Side-chain edits in a minibinder against a bacterial lipoyl-binding domain

The target is a bacterial protein containing a lipoyl-binding domain, and the sequence used here may be just one domain of it. The binding site centres on two stretches of strand and the loop between them, where hydrophobic side chains lie among charged ones, many of them acidic.

Target sequence: MTVEEIHYKRSRFSTRLLENRLYTAGHSWLEHEEDDLWRIGFTKFAVRMLGEIVELGYETSTGAKVETGQVIGWTEGFKAVTDIFSPLTGRFEGFNPAVEGQVTLLTSDPYGKGWLFKIRGRPGEDCLDVQGYVTLLDTTIDKMLGQRHE

The starting design is a 93-residue minibinder: PRLSPSEVKEEVKKIAEEFKDELNIKSIRFWMGEDDLGGTVIRARIEDEEGERLFVFIFFGSDDRIVLVKHYARNKEKFKELLKKILDFLKSQ

Computed backbone of the complex, before any changes:
Amino acid sequence: MTVEEIHYKRSRFSTRLLENRLYTAGHSWLEHEEDDLWRIGFTKFAVRMLGEIVELGYETSTGAKVETGQVIGWTEGFKAVTDIFSPLTGRFEGFNPAVEGQVTLLTSDPYGKGWLFKIRGRPGEDCLDVQGYVTLLDTTIDKMLGQRHE
Amino acid sequence: PRLSPSEVKEEVKKIAEEFKDELNIKSIRFWMGEDDLGGTVIRARIEDEEGERLFVFIFFGSDDRIVLVKHYARNKEKFKELLKKILDFLKSQ
């Protein structure tokens, strides 16, 4: 399977994005694996807003039922703390043990080795394709720049 | 007079210590660094004996004025009075 990348740049922020993934307004990506299994991680934008990732914790376990929008954990960064929300309704299939042992993977390889967790289920209808996420980034970054100039 | 970032950190620490017994605070930790624009960022983590956490992030401009404050707690009610006192102090700067 060939995965197409796009390069996004706006202001001082740049990232690659993957055309075959879904994205959320909360700045996570979803990658379909097989059947109804999905792998989830943070986008580079989310990582930049958190700053250096210090710690994360999970408030669910393998086999637990989860719903879209449910808090399933938290991420502590240098510049912010945020909850981890499930982007799907289904069953939690586990978290990435490599990240648990080395949280710097979230920063160094957010789209690859730094994946967060897997869920078996169906993505919510509010998920974005790559172009929808690009539009979201444009709007979000422009708003942040306007706030800094006041 | 306006305090330096290090002095702001020390005052926030003193405020949190006043609540240590009331809230069963186990640790009060600070980190200092720079944001992408070269301004100082202070991150405070206040944790109780049960693992409940209050975070406060204080962003300074290049002139050391406070330009943004962020905070987070899962148990907002537990930390309500402590946070109010911290925010009142920060607003006075």

Every structure and every effect on binding described here comes from computational prediction, and none has been measured.

The binder faces the target with four strands and nearby loops, covering the target's Glu76, Phe78, Lys79, Ala80 and Val81, with salt bridges around them. Each variant is made from the best design so far, the incumbent, and compared with it.

What happens when R53V and F55V put two valines on the binder's third strand? Arg53 forms salt bridges with the target's Glu55 and Glu76, while Phe55 rests against its Glu76 and Val81. The pair is predicted to be deleterious, and the starting design stays. The variant cannot be placed reliably on the target. Valine has neither arginine's charge nor phenylalanine's reach, so either loss could be responsible.

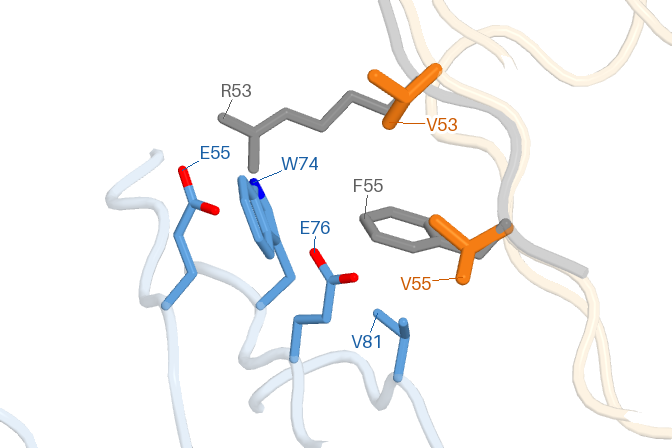
R53V and F55V near the target's Glu55, Trp74, Glu76 and Val81, with old side chains in gray, new ones in orange and target residues in blue. Only one of the repeated predictions is pictured each time, with dashes for its possible hydrogen bonds; the discussion ignores those that don't recur across predictions.

How does R43W fare on the second strand? The binder's Arg43 pairs with the target's Glu76 and lies against its Phe78. This variant is expected to be a weaker binder and is set aside. Its bound position is uncertain, but tryptophan cannot form the salt bridge, and its rigid rings may fit poorly where a flexible chain sat.

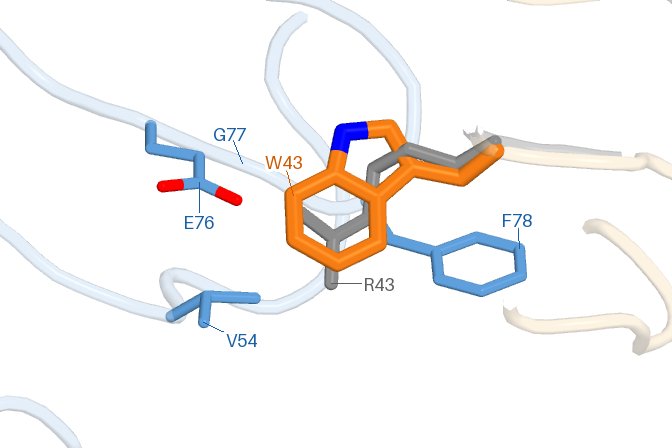
R43W laid onto the incumbent's pose, beside the target's Val54, Glu76, Gly77 and Phe78.

What does reversing a charge with R45E do? Arg45, also on the binder's second strand, makes another salt bridge to the target's Glu76. The modelled interface improves, and the variant becomes the incumbent. Glu45 now sits close to the like charge of Glu76, which would normally be unfavorable. Elsewhere, binder Tyr72 gains packing against target Thr82, and binder Arg74 loses its salt bridge to target Asp83. These contacts do not readily explain the gain, though the edit may ease repulsion among the binder's arginines at 43, 45 and 53.

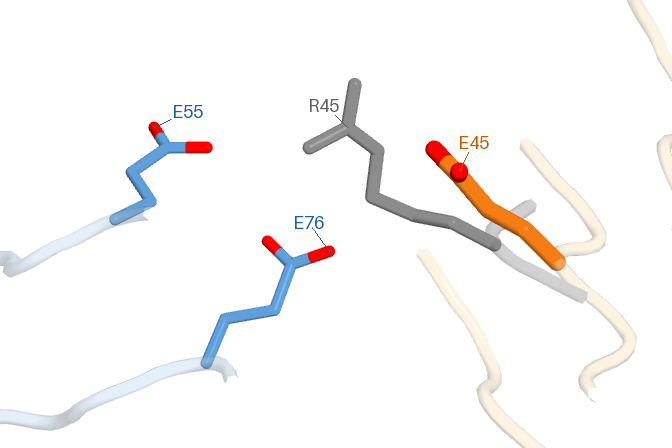
R45E beside the target's Glu55 and Glu76.

What if R43Y and R74V are made together? Binder Arg43 contacts the target's Glu76 and Phe78, and Arg74, in a binder loop, forms a salt bridge with target Glu59. The variant is predicted to bind far more weakly, and neither edit is kept. No trustworthy arrangement of the complex emerges. Each edit takes a positive partner away from a target glutamate, a plausible cause, but their shares of the loss are unknown.

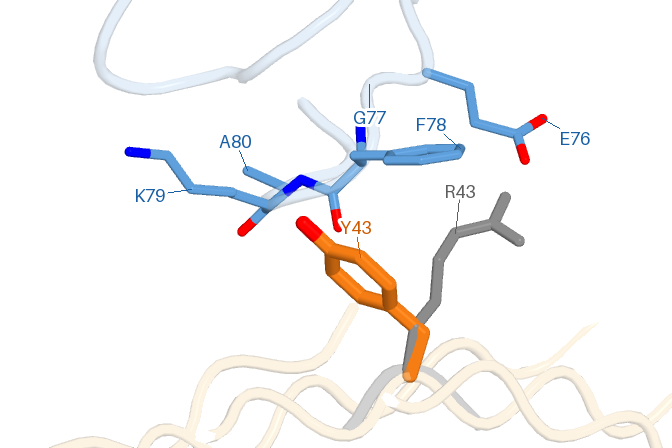
R43Y laid onto the incumbent's pose, near the target's Glu76, Gly77, Phe78, Lys79 and Ala80.

What comes of introducing two lysines, R43K and V67K? Binder Arg43 still contacts the target's Glu76 and Phe78, while Val67, on the fourth strand, only grazes the target's Arg148. The variant is predicted to bind more tightly, so both edits are carried forward. Lys43 keeps the salt bridge and the Phe78 contact, packs against Glu76 and donates a hydrogen bond to the backbone of target Gly77. Lys67 makes no lasting contact, and binder Leu37 loses one with target Arg12. Position 43 looks the likelier source of the gain, although this pair cannot separate the two.

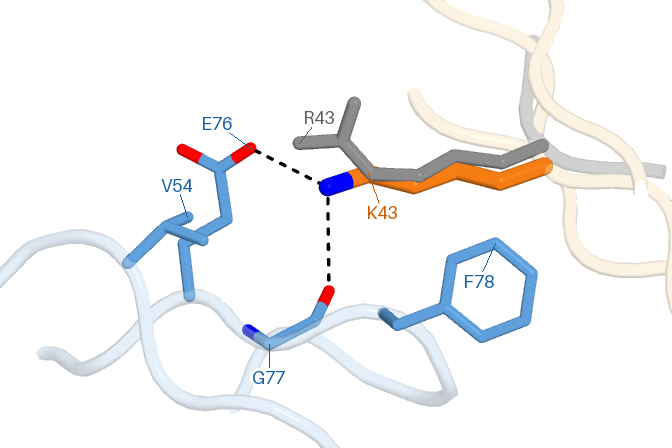
R43K beside the target's Val54, Glu76, Gly77 and Phe78.

How does the interface respond to F55Y with K67Q? Binder Phe55 lies against the target's Glu76 and Val81, while Lys67 has no regular partner on the target. The pair is predicted to be neutral, and the incumbent stands. Tyr55 preserves the packing and adds a hydrogen bond to Glu76. Gln67 rests against target Arg148 and forms hydrogen bonds with it, including one to its backbone. Binder Phe59 also reaches Arg148, and binder Asp35 pairs with target Lys79. The added contacts bring no clear benefit, perhaps because the new polar bonds merely replace bonds to water.

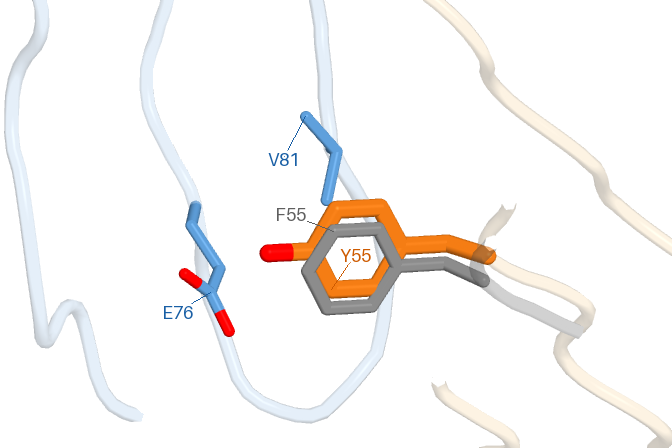
F55Y beside the target's Glu76 and Val81.

What is the effect of K43F? The binder's Lys43 engages the target's Glu76, Phe78 and the backbone of Gly77. The modelled interface deteriorates sharply, so lysine stays. The variant has no dependable bound position. Phenylalanine could in principle lie against Phe78, but it supplies neither charge nor a hydrogen bond donor. Together with the tryptophan and tyrosine variants, this suggests that an aromatic ring is a poor match for position 43.

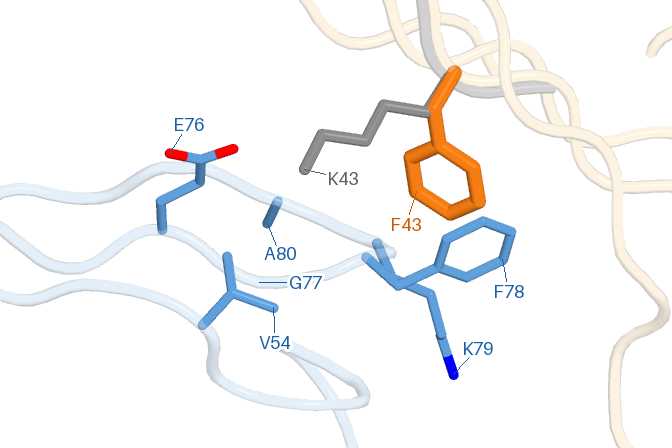
K43F laid onto the incumbent's pose, near the target's Val54 and the stretch from Glu76 to Ala80.

Where do E45W and F55I take the design? Binder Glu45 sits near the target's Glu76, and Phe55 covers that glutamate and target Val81. This variant is expected to be a much weaker binder and is dropped. How it would sit on the target is unresolved. Tryptophan may crowd the interface, or the branched isoleucine may fail to replace a flat ring. Both variants that remove the ring at 55 fare poorly, though each carries a second edit.

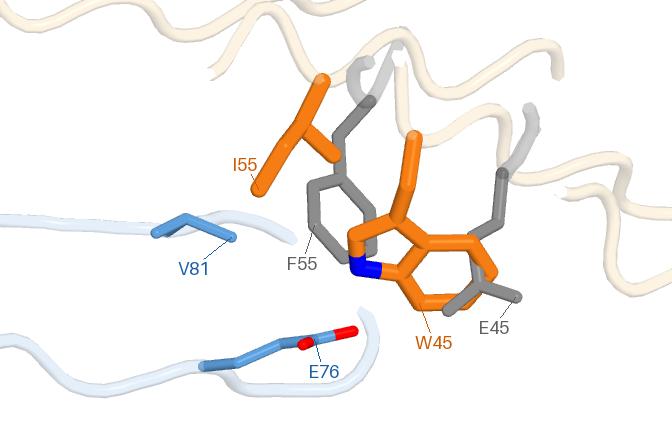
E45W and F55I near the target's Glu76 and Val81.

What does R74Y do in the binder's loop? In the incumbent, Arg74 forms a salt bridge with the target's Glu59 and leans on its Trp74. The edit is predicted to be deleterious, and arginine is retained. Tyr74 holds no consistent contact with the target, despite the nearby aromatic ring. The long, charged arginine probably suits this spot because it can serve both target residues at once.

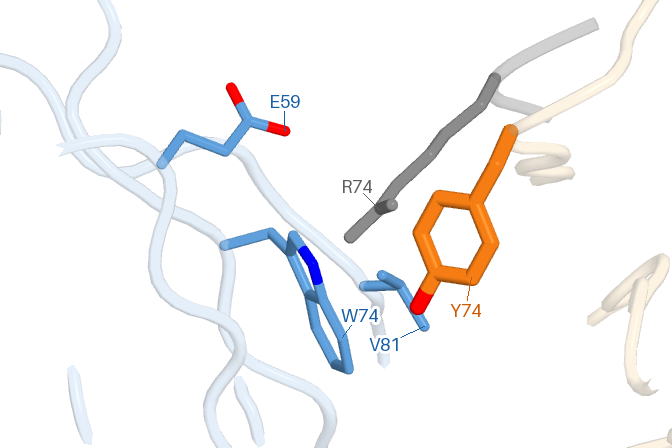
R74Y near the target's Glu59, Trp74 and Val81.

How does F57M fare on the third strand? Binder Phe57 touches four consecutive target residues, Phe78, Lys79, Ala80 and Val81. The variant is predicted to bind more weakly and is not kept. Of the four, Met57 contacts only Ala80. Methionine is hydrophobic too, but its narrow, flexible chain seems unable to cover the surface that the ring does.

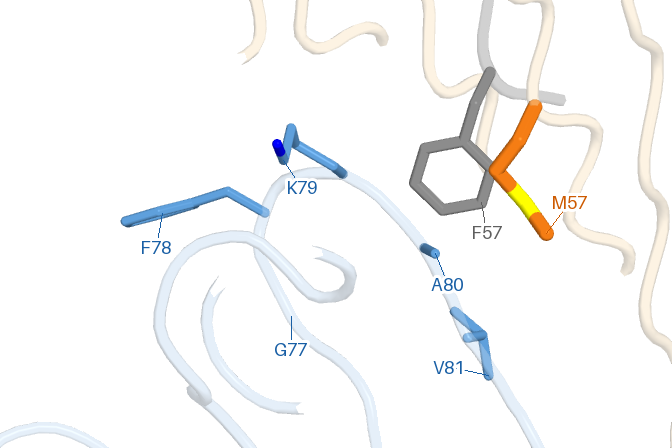
F57M beside the target's Gly77, Phe78, Lys79, Ala80 and Val81.

What about a larger side chain there, with F57W? Again the edit replaces the binder ring that spans the target's Phe78 through Val81. It is predicted to be strongly deleterious, and Phe57 remains. The complex is too uncertain for new contacts to be read. Tryptophan may be too bulky for the space, and with the methionine result this points to a need for a particular shape as well as hydrophobicity.

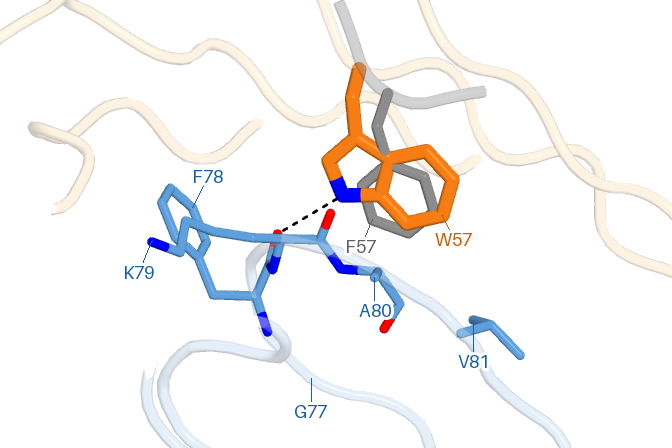
F57W near the target's Gly77, Phe78, Lys79, Ala80 and Val81.

What follows from V41F on the second strand? The binder's Val41 only brushes the target's Phe78. Predicted binding is about the same, so the incumbent is unchanged. Phe41 reaches both Phe78 and Lys79 on the target, and binder Asp35 gains a salt bridge to Lys79. There appears to be room for a ring here, but little reward for filling it.

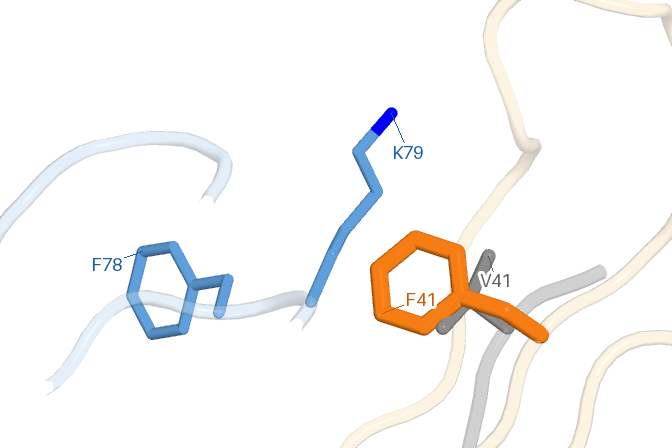
V41F beside the target's Phe78 and Lys79.

What happens when F59D swaps a ring for an acid? Phe59, on the binder's third strand, lies against the target's Lys79. The modelled interface deteriorates, and the edit is discarded. Asp59 forms no persistent contact with the target, although binder Lys70 gains a hydrogen bond to the backbone of Lys79. Lysine has a long hydrocarbon stem as well as a charged tip, and the short aspartate probably gives up packing on the stem without reaching the tip.

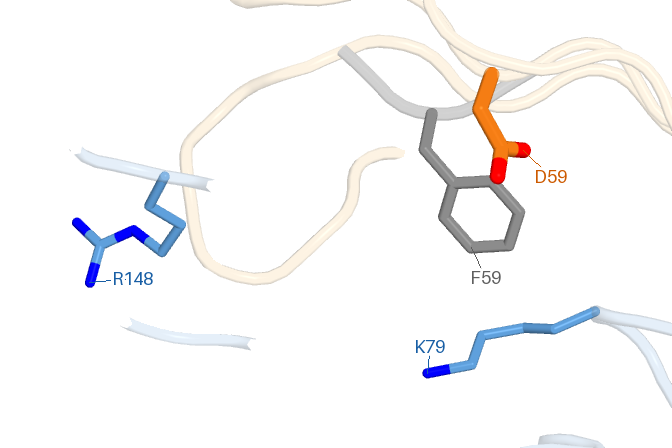
F59D near the target's Lys79 and Arg148.

How does a flexible chain behave at position 41, with V41M? Binder Val41 still makes only glancing contact with the target's Phe78. The edit is predicted to be neutral, and valine stays. Met41 settles against target Phe78 and Lys79, while binder Lys70 forms a hydrogen bond to the Lys79 backbone. As with phenylalanine, extra packing at this position seems to be tolerated without adding much.

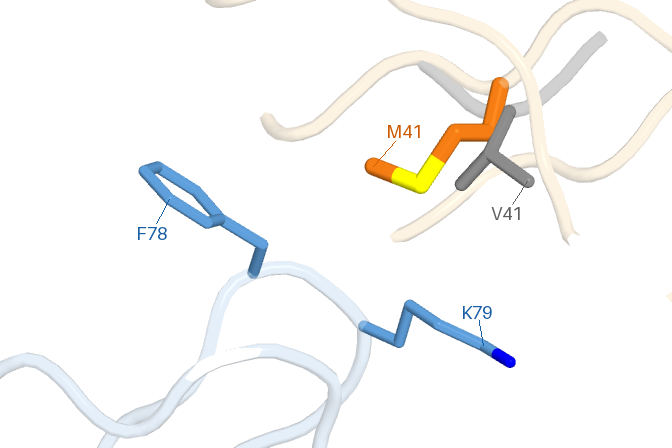
V41M beside the target's Phe78 and Lys79.

What does W31Q do on the first strand? The binder's Trp31 rests against the target's Phe78. The variant is expected to be a stronger binder and becomes the incumbent. Gln31 still contacts Phe78, and binder Asp35 gains a salt bridge with target Lys79. The slimmer side chain may let the target's loop sit more comfortably. The new salt bridge is unlikely to be the whole explanation, since it also appears in two neutral variants.

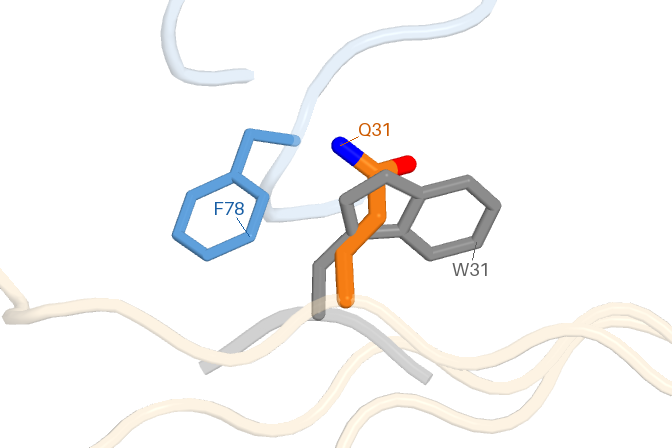
W31Q beside the target's Phe78.

What if K43R restores the starting residue at 43? Binder Lys43 packs against the target's Glu76 and Phe78, pairs with the charge of Glu76 and bonds to the Gly77 backbone. The variant is predicted to bind far more weakly, so lysine is kept. Arg43 retains the salt bridge, the hydrogen bond and the Phe78 contact, but the packing against Glu76 goes, as does the bridge from binder Asp35 to target Lys79. These modest differences only partly explain so large a drop, though arginine's broad head may fit less well than lysine's compact one. This single edit does isolate a predicted preference for lysine in the current design.

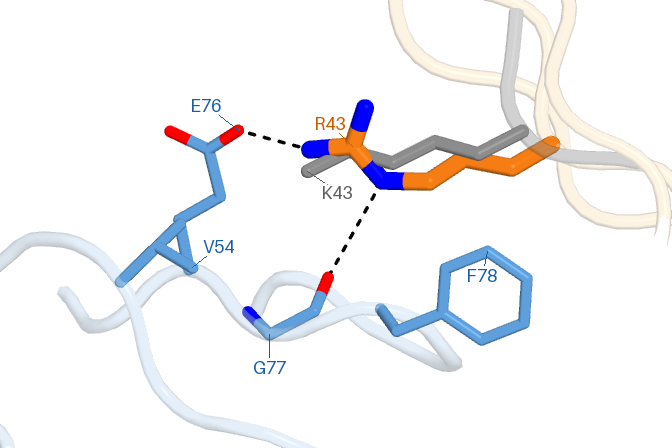
K43R beside the target's Val54, Glu76, Gly77 and Phe78.

How does K43R fare in combination with E34D? Glu34, on the binder's first strand, just skims the target's Phe78, while Lys43 engages its Glu76, Gly77 and Phe78. The pair is predicted to be strongly deleterious, and the incumbent holds. The shorter Asp34 has no stable target contact, and Arg43 makes the same contacts as in the previous variant, again without packing against Glu76. K43R alone causes a large predicted loss, so it probably accounts for this one too.

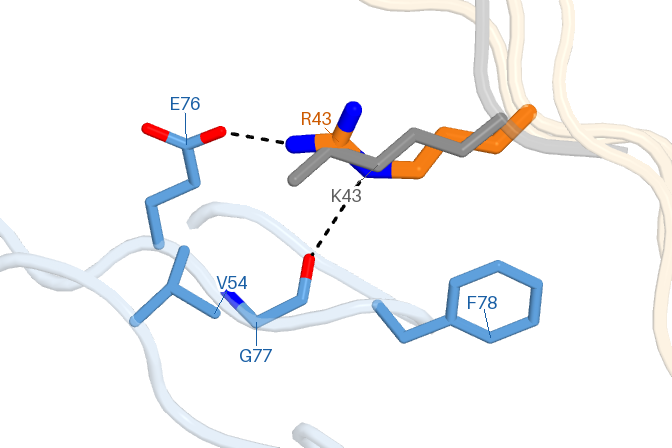
K43R in the variant that also carries E34D, beside the target's Val54, Glu76, Gly77 and Phe78.

The best design overall carries W31Q, R43K, R45E and V67K. It is expected to be a far stronger binder than the starting design, and its interface is predicted with confidence.

Final sequence: PRLSPSEVKEEVKKIAEEFKDELNIKSIRFQMGEDDLGGTVIKAEIEDEEGERLFVFIFFGSDDRIKLVKHYARNKEKFKELLKKILDFLKSQ

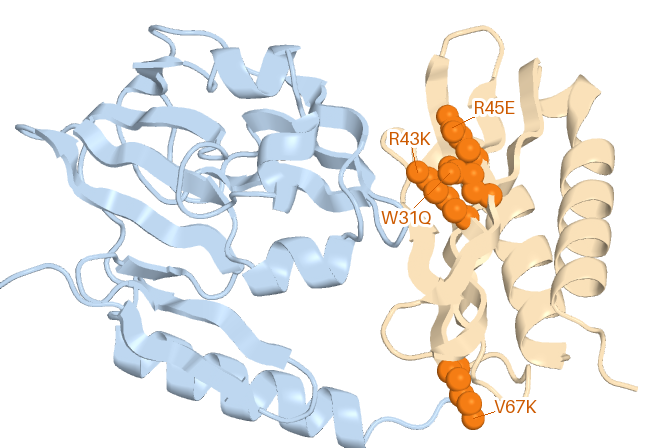
The whole final complex, with the target in pale blue, the binder in pale orange and the side chains that differ from the start as orange spheres.

The predictions favor a binder that fits closely around the target's stretch from Glu76 to Val81. At binder position 57 they prefer phenylalanine, which spans four target residues, to either methionine or tryptophan. Beside it, they favor Phe59 against the target's Lys79 and probably a ring at 55, where phenylalanine and tyrosine both appear to serve. At 43 they favor lysine, which combines charge pairing, a backbone hydrogen bond and packing.

Around this core, the best design meets the target's acids with Arg53, facing Glu55 and Glu76, and Arg74, facing Glu59, though only Arg74 is tested alone. Binder Asp35 and Asp36 pair with the target's Lys79, Asp36 also with its Arg48, and binder Tyr72 covers target Val81 through Asp83, but none of these three is varied. Glutamine is preferred to tryptophan at binder position 31, and glutamate to arginine at 45 despite the nearby like charge. Position 41 accepts larger hydrophobic residues without a clear gain.

The predictions argue against aromatic rings or arginine at binder position 43, against giving up the positive charge at 74, and against trading the ring at 59 for a short acid. On this surface they favor side chains of the right shape and charge over added bulk or a longer list of contacts.